# Nanobody mutations against a bacterial Crp/Fnr family transcriptional regulator

The target is a Crp/Fnr family transcriptional regulator from Bacteria.

Target sequence: MAAEMLGILGGLRLFRDLGPDALEQIAARCVVRKVPARRQLFRMGDPCEGLWVVVRGRVRVYRASRSGREQVLHDQGPGQPLAEVPLFDGGSCPAHARAEEDSELLFLPRADFELLYRSEPAIADAVIRDLGRRLRGAVRLIEKISLRDVPSRVGLTLLEFASAATGPPGPDGAARVGAAGVDRSRPFELSLTQTELAESLAATRESVARGLRTLREEGLIEQEGTRVRIPDPEALEARCWGM

Starting nanobody, numbered sequentially along the chain: QVQLVESGGGPVEAGGSLRLSCAASGRITSDYALAWFRQAPGKEREFLSVLYLGNGATSIADSVKGRFTMSRDPAKITVYLQMNGLKPEDTAVYYCAAGNMDYMGNPFGADGYADWGQGTQVTVSS

Structure prediction before any mutation:
Amino acid sequence: MAAEMLGILGGLRLFRDLGPDALEQIAARCVVRKVPARRQLFRMGDPCEGLWVVVRGRVRVYRASRSGREQVLHDQGPGQPLAEVPLFDGGSCPAHARAEEDSELLFLPRADFELLYRSEPAIADAVIRDLGRRLRGAVRLIEKISLRDVPSRVGLTLLEFASAATGPPGPDGAARVGAAGVDRSRPFELSLTQTELAESLAATRESVARGLRTLREEGLIEQEGTRVRIPDPEALEARCWGM
Amino acid sequence: QVQLVESGGGPVEAGGSLRLSCAASGRITSDYALAWFRQAPGKEREFLSVLYLGNGATSIADSVKGRFTMSRDPAKITVYLQMNGLKPEDTAVYYCAAGNMDYMGNPFGADGYADWGQGTQVTVSS
């Protein structure tokens, strides 16, 4: 467990440059929590109690949509943290978090983290560098989102469904390398109605319908009822990212 | 932009040991993680271990804990997988992978790694 904690903590972007002594001090303040499937870890608006890191299992981060349905923001698996931003600014939880399967997590209480960063300049420096990287990332994301139209958001969502139907999606940013044998050009069933798809994209049903039509007219998707095919996933991806 | 070359695989008798090497080259920085995976015939790639270049921390899968150890050569960006007490079920192609921590999500899953070696075959006879 102690060596496992160090391996988990060392994989966090926040701690990438910390030496072993600093990582050990952080690990000494962490506790292990076992959380059964369907258990709520925290709700939007709750006070931030500390940093969670998934060791095993899967935790869903979500908010309520305008219709009251869950808007999934992301799922966190092993090695991935939760509630990092409130840890830094003392704010409340910006979203709900629920274990989707039996999970094991590390928990670093906020008070212990605050004691460490006040007493260890290396930890404070790491926090400052991480916040700088996040700010630059957020600016770049804002630029991409402000240029993206509804057809592009629809197309990216269809690529996610195609990947889920034939295999796990590849991570973005390091290069889109799909798992061996994943064929995103195979037909799949779209499990959402246009209304449900619109809600997941925070868009109107009319604009989603128009987005689908645009992609069909451009030859980037084929659709018959709920059955969808993406003949050239790379071409659709390039169109969606403005390439 | 990272090239990875595995070596050290081959046949070995049950109970024996092998040390795999992975030489990394190209644009690799302290922001990278290097990992070992294996893939048995008809199965998905299985995470074995990871080493984070920025802080030297390692993690190893429960399935091989106590038998396999990951290490590095700091003079060259070369990582090793020391495999002891080998069993016939360890027979697989062993892959080295590299991922940039800024873009990877799950360091314990294959999808987090953009650069892969060709793999090296390990065959454990009973």
């Amino acid at each position: 467990m102690a060596a496992e904690m160090l391996g988990i903590l060392g994989g966090l972007r926040l701690f990438r440059d910390l030496g072993p002594d600093a990582l050990e001090q952080i690990a000494a303040r962490c506790v292990v929590r076992k959380v059964p499937a369907r258990r709520q870890l925290f709700r939007m608006g709750d006070p931030c109690e500390g940093l969670w890191v998934v060791v095993r299992g899967r935790v869903r981060v979500y908010r309520a949509s305008r219709s009251g349905r869950e808007q999934v923001l992301h799922d966190q698996g092993p090695g991935q943290p939760l509630a990092e931003v409130p840890l830094f600014d003392g704010g409340s939880c910006p979203a709900h978090a629920r274990a989707e399967e039996d999970s094991e997590l590390l928990f670093l209480p906020r008070a212990d983290f605050e004691l460490l960063y006040r007493s260890e300049p290396a930890i404070a420096d790491a926090v400052i560098r991480d916040l700088g990287r996040r700010l630059r990332g957020a600016v770049r994301l804002i630029e991409k989102i402000s240029l993206r139209d509804v057809p592009s958001r629809v197309g990216l969502t269809l690529l996610e469904f195609a990947s889920a139907a034939t295999g796990p999606p590849g991570p973005d940013g390091a290069a889109r390398v799909g798992a061996a044998g994943v064929d995103r050009s195979r037909p799949f069933e779209l499990s959402l109605t246009q209304t449900e798809l619109a809600e997941s994209l925070a868009a109107t049903r009319e604009s989603v319908a128009r987005g689908l039509r645009t992609l069909r007219e451009e030859g980037l998707i084929e659709q018959e009822g709920t059955r969808v095919r993406i003949p050239d996933p790379e071409a659709l991806e390039a169109r969606c990212w403005g390439m | 932009q990272v090239q990875l070359v595995e070596s050290g695989g081959g046949p070995v008798e049950a109970g024996g040991s092998l040390r795999l090497s992975c030489a990394a080259s190209g644009r690799i920085t302290s922001d990278y993680a290097l990992a070992w995976f294996r893939q048995a015939p008809g199965k998905e790639r299985e995470f074995l271990s990871v080493l984070y270049l920025g802080n030297g921390a390692t993690s190893i899968a429960d399935s091989v804990k106590g038998r396999f150890t990951m290490s590095r050569d700091p003079a060259k960006i070369t990582v090793y997988l020391q495999m002891n007490g080998l069993k016939p079920e360890d027979t697989a192609v062993y892959y080295c992978a590299a991922g940039n921590m800024d873009y990877m999500g799950n360091p314990f899953g294959a999808d987090g790694y953009a650069d892969w070696g060709q793999g090296t075959q390990v065959t454990v006879s009973s």

All structures and binding outcomes on this page are computational estimates drawn from predicted interfaces; nothing here has been measured.

## CDR3 beside the target's Pro78 and Gly79

Trial 1 combined F108Y + A114M, both in CDR3 of the starting nanobody. Together they are predicted to boost binding, and the double mutant became the current lead. Phe108 had packed against the target's Ile8, Pro78 and Gly79; Tyr108 kept Pro78 and Gly79 but let go of Ile8. Position 114 had no steady target contact before or after. Elsewhere, the binder's Ala57 gained packing on the target's Gly10, while Ser59 lost its packing on Gly7. Tyrosine keeps an aromatic ring for the proline, which may be why the change was tolerated, but the contacts do not show where the gain came from or which mutation supplied it.

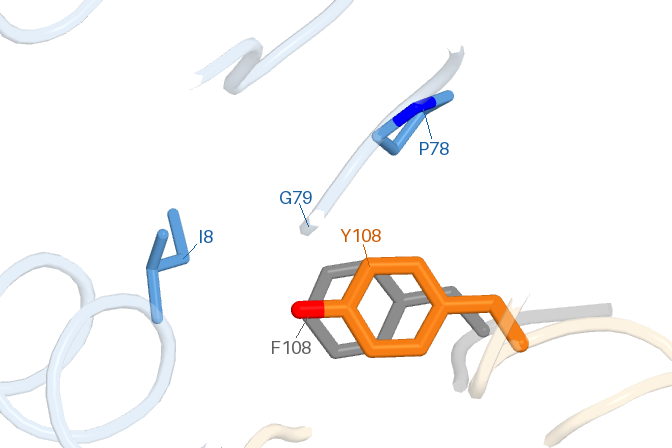
Close-up of F108Y, with the old side chain in gray, the new one in orange and the target's Ile8, Pro78 and Gly79 in blue. These views use one predicted model apiece and draw its polar contacts as dashes; only those that persist from model to model count as bonds in the text.

## CDR2 along the target's glycine-rich helix

Trial 2 made a single mutation in CDR2, Y52D. Predicted binding was greatly reduced, so the current lead stayed as it was. Tyr52 had packed on the target's Gly10 and Gly11, two helix residues with almost no side chain of their own. With Asp52 the modelling gave no placement that could be trusted, so its new contacts are unknown. A likely reason is that a small, charged side chain cannot replace the broad aromatic surface that tyrosine lays over those glycines.

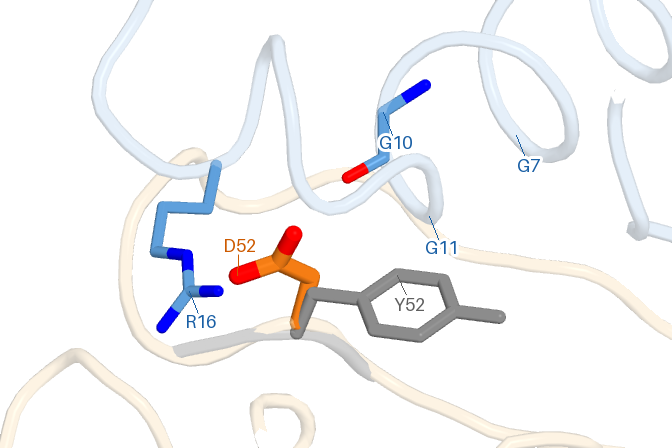
Close-up of Y52D, the variant laid onto the earlier design's pose, with the target's Gly7, Gly10, Gly11 and Arg16.

Trial 3 changed another CDR2 residue, S59L. The modelled interface improved, and S59L was carried forward in a new current lead. Ser59 had made only slight contact with the target's Gly7 and Ile8, whereas Leu59 packed firmly on both and on Glu4 as well. There were losses elsewhere: the binder's Met104 gave up a backbone hydrogen bond to the target's Arg13, Tyr108 came off Gly79, and Lys65 no longer sat close to the like-charged Arg56. The larger, greasy leucine probably suits the apolar Ile8 better than a small polar serine does.

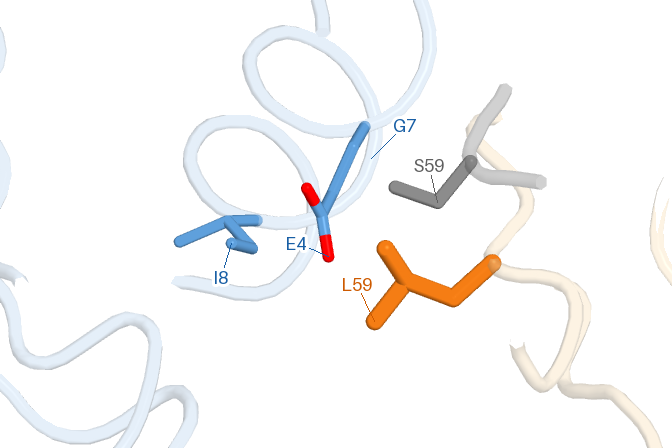
Close-up of S59L, with the target's Glu4, Gly7 and Ile8.

## CDR1 at the target's Arg16

Trial 4 replaced a charged CDR1 residue with a large aromatic one, D31W. It came out behind in the prediction, and the current lead was kept. Asp31 had formed a salt bridge with the target's Arg16; Trp31 still packed on that arginine but had no charge to pair with it. The whole pose shifted, and the binder's Met101 lost its backbone hydrogen bond to the target's Arg13. The missing negative charge is a plausible cause, since packing alone did not make up for it.

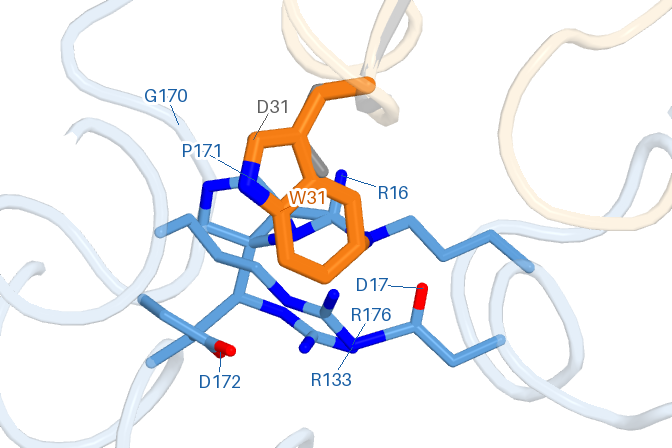
Close-up of D31W, the old binder laid onto the new pose, with target residues including Arg16, Asp17, Arg133 and Arg176.

## CDR3 at the target's Gln80

Trial 5 tested G105K in CDR3. Predicted binding was essentially unchanged, so the mutation was not carried forward. Gly105 had only brushed the target's Arg13 and Gln80, while Lys105 made a hydrogen bond to Gln80 through its backbone. The binder's Met104 also regained its backbone hydrogen bond to Arg13, but Pro107 lost its packing on Gly79. These gains and losses may roughly cancel; the lysine side chain itself has no clear role in the contacts.

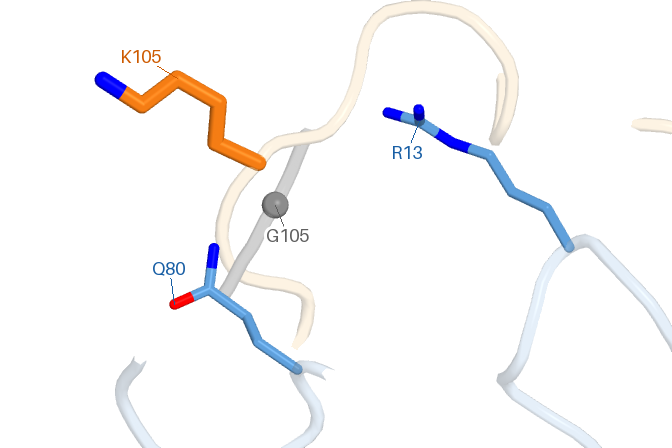
Close-up of G105K, with the target's Arg13 and Gln80.

## CDR1 and CDR2 around the target's Gly10 and Arg16

Trial 6 joined D31T in CDR1, N55K in CDR2 and M114F in CDR3. The trio came out far behind in the prediction, and the current lead stood. Asp31 had its salt bridge with the target's Arg16. Asn55 was even more engaged: its side chain hydrogen-bonded to the backbone of Gly10, Phe15 and Arg16, and it packed on Gly10, Arg16 and Leu23. Met114 had no steady contact. No reliable pose emerged for the variant. Losing a negative charge and adding a positive one near Arg16 may both have hurt, though the trial cannot separate them.

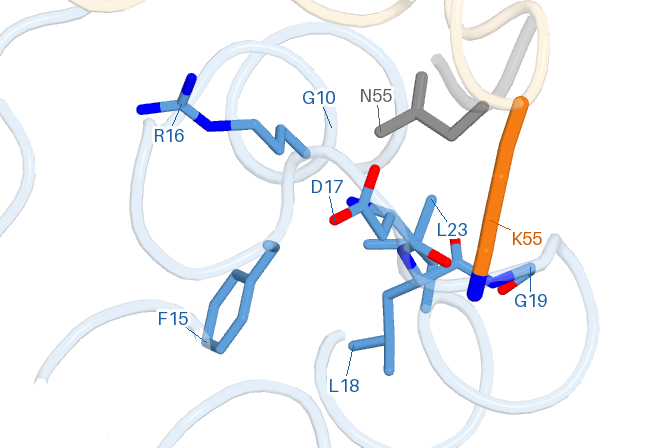
Close-up of N55K, the variant laid onto the earlier design's pose, with target residues including Gly10, Phe15, Arg16 and Leu23.

Trial 7 put together D31E in CDR1 with G54E and L59Y in CDR2. Predicted binding fell sharply, leaving the current lead in place. Before the change, Asp31 paired with the target's Arg16, Gly54 lightly touched Arg16 and Asp17, and Leu59 packed on Glu4, Gly7 and Ile8. The variant had no dependable pose, so its own contacts cannot be read. Glu31 keeps the negative charge, so charge loss at that position is not the explanation; the new Glu54 near Asp17 is one possible source of repulsion.

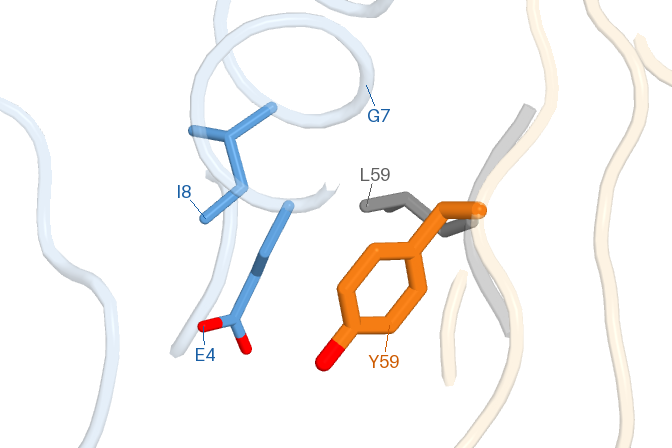
Close-up of L59Y, the variant laid onto the earlier design's pose, with the target's Glu4, Gly7 and Ile8.

Trial 8 paired N55D in CDR2 with Y108L in CDR3. The modelled interface deteriorated badly, and neither mutation was kept. Asn55 had held the backbone of the target's Gly10, Phe15 and Arg16, while Tyr108 packed on Pro78. Again the variant could not be placed with confidence. Asp55 is close to asparagine in size but carries a charge, and Leu108 lacks an aromatic ring; either difference could matter, and the pair does not say which.

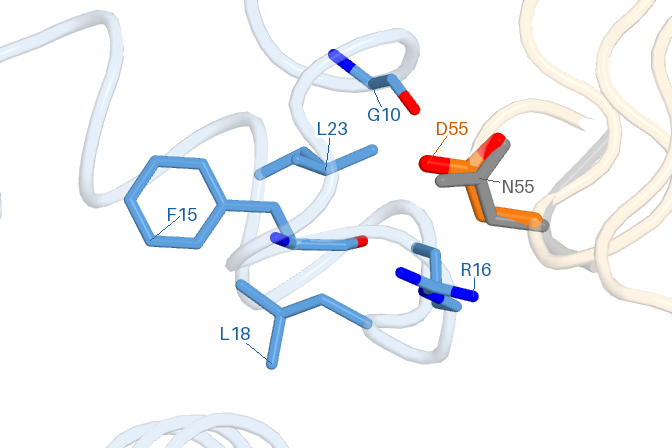
Close-up of N55D, the variant laid onto the earlier design's pose, with the target's Gly10, Phe15, Arg16, Leu18 and Leu23.

Trial 9 brought in Y52N + A57L from CDR2 and N106D from CDR3. The combination is predicted to diminish binding strongly, and the current lead did not change. Tyr52 had packed on the target's Gly10 and Gly11, Ala57 on Gly10, and Asn106 had made light contact with Pro78 and Gln80. What replaced those contacts is unclear, because the predicted pose was unreliable. Losing the aromatic ring at position 52 is a reasonable suspect, in line with Y52D, but the other two mutations share the doubt.

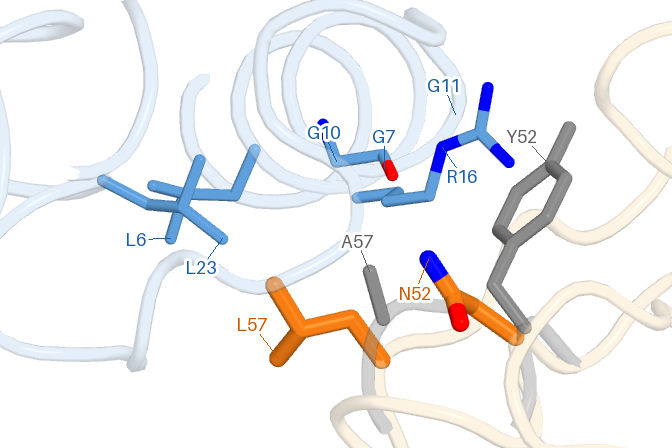
Close-up of Y52N and A57L, the variant laid onto the earlier design's pose, with target residues including Gly7, Gly10, Gly11 and Arg16.

Trial 10 altered CDR2 position 55 on its own, with N55F. Predicted binding was much reduced, and the current lead remained. The starting point was the same well-connected Asn55, bonded through its side chain to the backbone of the target's Gly10, Phe15 and Arg16. Phe55 yielded no pose worth trusting. Phenylalanine cannot form those hydrogen bonds, which probably explains much of the drop, and here no other mutation clouds the result.

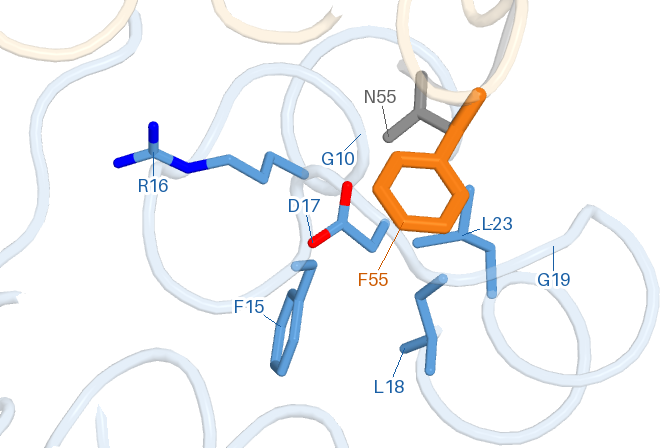
Close-up of N55F, the variant laid onto the earlier design's pose, with target residues including Gly10, Phe15, Arg16 and Leu23.

## CDR2 and CDR3 on either side of the target's Ile8

Trial 11 combined L59S in CDR2 with Y108F in CDR3, returning both positions to their starting residues. The pair fell far behind in the prediction, so Leu59 and Tyr108 stayed. Ser59 packed only on the target's Gly7, where Leu59 had also covered Glu4 and Ile8. Phe108 packed on Ile8 and Pro78, where Tyr108 had only Pro78. The pose shifted: Met104 of the binder regained its backbone hydrogen bond to Arg13, Lys65 again came near the like-charged Arg56, and Pro107 left Gly79. The smaller apolar surface at position 59 fits the decline, but the effect of Y108F cannot be separated from it.

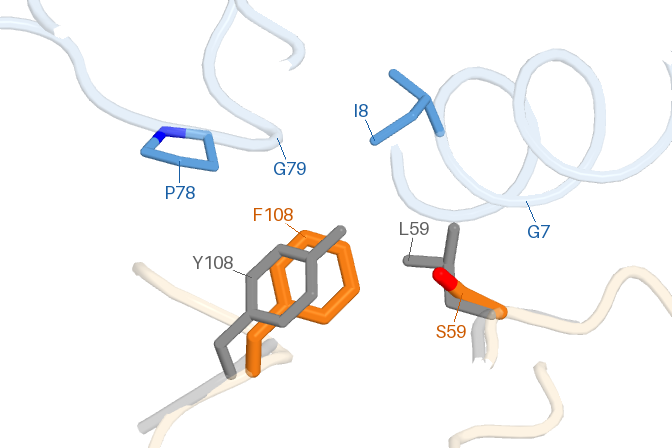
Close-up of L59S and Y108F, the old binder laid onto the new pose, with the target's Gly7, Ile8, Pro78 and Gly79.

## The CDR3 tip near the target's Arg13 and Gln80

Trial 12 introduced Y103K + G105K + N106R, three basic residues near the tip of CDR3. The modelled interface improved, and the triple mutant became the current lead. Lys103 lightly touched the target's Arg13 and Ala164, Lys105 formed a backbone hydrogen bond to Gln80, and Arg106 only grazed Gln80. With a shift in pose, the binder's Met104 regained its backbone bond to Arg13 and Tyr108 its packing on Gly79, although Lys65 returned to the vicinity of Arg56. Since G105K alone had made no difference, the gain needed at least one of the other two. The light side-chain contacts do not explain it further.

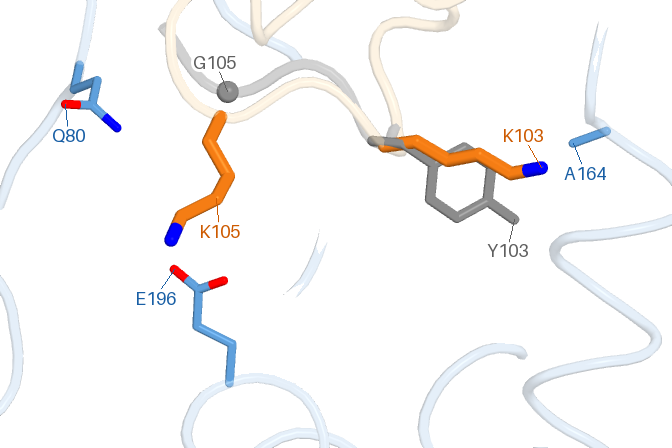
Close-up of Y103K and G105K, the old binder laid onto the new pose, with the target's Gln80, Ala164 and Glu196.

Trial 13 set N55S in CDR2 beside D102Y in CDR3. Predicted binding was far weaker, and the current lead held. Asn55 had its hydrogen bonds to the backbone of the target's Gly10, Phe15 and Arg16; Asp102 had a salt bridge with Arg16 and a backbone hydrogen bond to Arg13. The variant's pose was too uncertain to read. Serine is shorter than asparagine and tyrosine has no negative charge for Arg16, so both changes are plausible contributors.

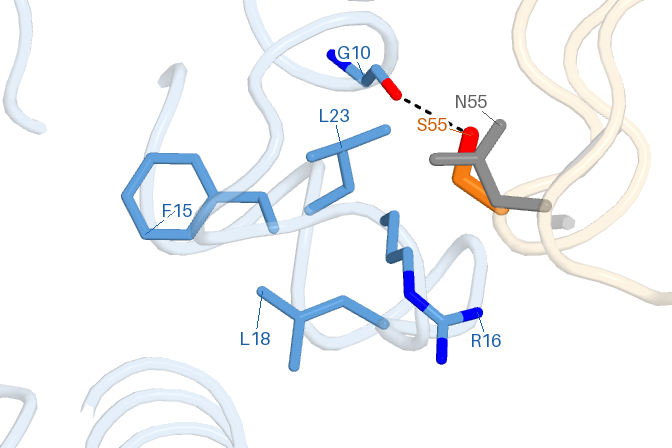
Close-up of N55S, with the target's Gly10, Phe15, Arg16, Leu18 and Leu23.

Trial 14 spread its mutations over all three loops: D31E, L59D and M101W. It came out a long way behind in the prediction and was not carried forward. Asp31 had paired with the target's Arg16, Leu59 had packed on Glu4, Gly7 and Ile8, and Met101 had packed on Gly11 and Arg16 while its backbone bonded to Arg13. No convincing pose was found. Asp59 would put a negative charge where leucine met Ile8 and the acidic Glu4, a likely problem, though not one the trial isolates.

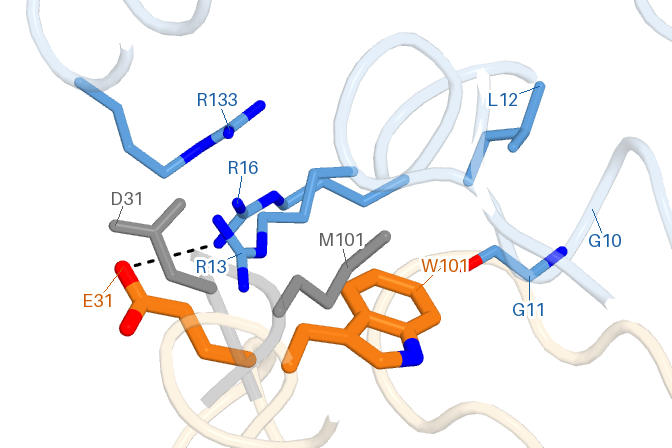
Close-up of D31E and M101W, with target residues including Gly10, Gly11, Arg13 and Arg16.

Trial 15 changed only CDR3 position 108, with Y108I. Predicted binding was reduced, and the current lead was retained. Tyr108 had packed on the target's Pro78 and Gly79; Ile108 kept only Pro78. As the pose shifted, the binder's Pro107 also left Gly79 and Met114 left Ala164, while Arg106 gained packing on Gln80. Isoleucine is apolar but has no aromatic ring, which may be why it covered this patch less well.

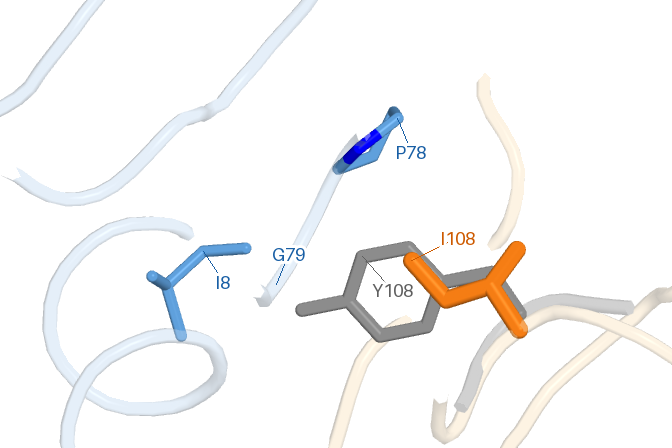
Close-up of Y108I, with the target's Ile8, Pro78 and Gly79.

## The overall best design

The best design overall was the triple mutant from trial 12, which also carries F108Y, A114M and S59L. It is predicted to bind far better than the starting nanobody, and its modelled interface is a confident one.

Final sequence: QVQLVESGGGPVEAGGSLRLSCAASGRITSDYALAWFRQAPGKEREFLSVLYLGNGATLIADSVKGRFTMSRDPAKITVYLQMNGLKPEDTAVYYCAAGNMDKMKRPYGADGYMDWGQGTQVTVSS

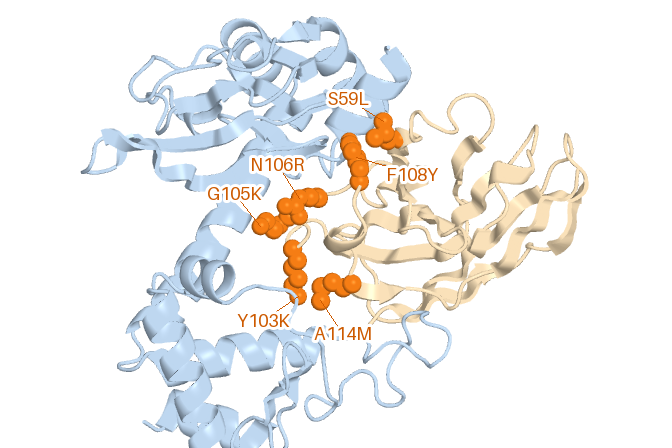
The whole final complex, with the target in pale blue, the binder in pale orange and the side chains that differ from the start shown as orange spheres.

## What this target wants from a binder

The predictions favor a small polar side chain at position 55 that can hydrogen-bond to the backbone of the target's Gly10, Phe15 and Arg16. Asparagine was the best residue tried: phenylalanine failed alone, and lysine, aspartate and serine failed in combinations. At position 52 they favor tyrosine over the target's Gly10 and Gly11. Aspartate was much worse there by itself, and asparagine fared badly in company.

Position 59 calls for an apolar side chain against Gly7 and Ile8. Leucine clearly beat serine, while tyrosine and aspartate were tested only alongside other mutations. Arg16 favors a negative partner at position 31, where tryptophan lost ground; glutamate remains unresolved. Asp102 offers Arg16 a second negative charge, but its value was never isolated.

In CDR3, tyrosine at position 108 is favored over isoleucine beside Pro78 and Gly79, and its comparison with phenylalanine is still confounded. Basic residues at 103, 105 and 106 helped as a set, with lysine at 105 neutral alone. The predictions advise against disturbing Tyr52 or Asn55, removing the charge of Asp31, or trading away the apolar surface at position 59.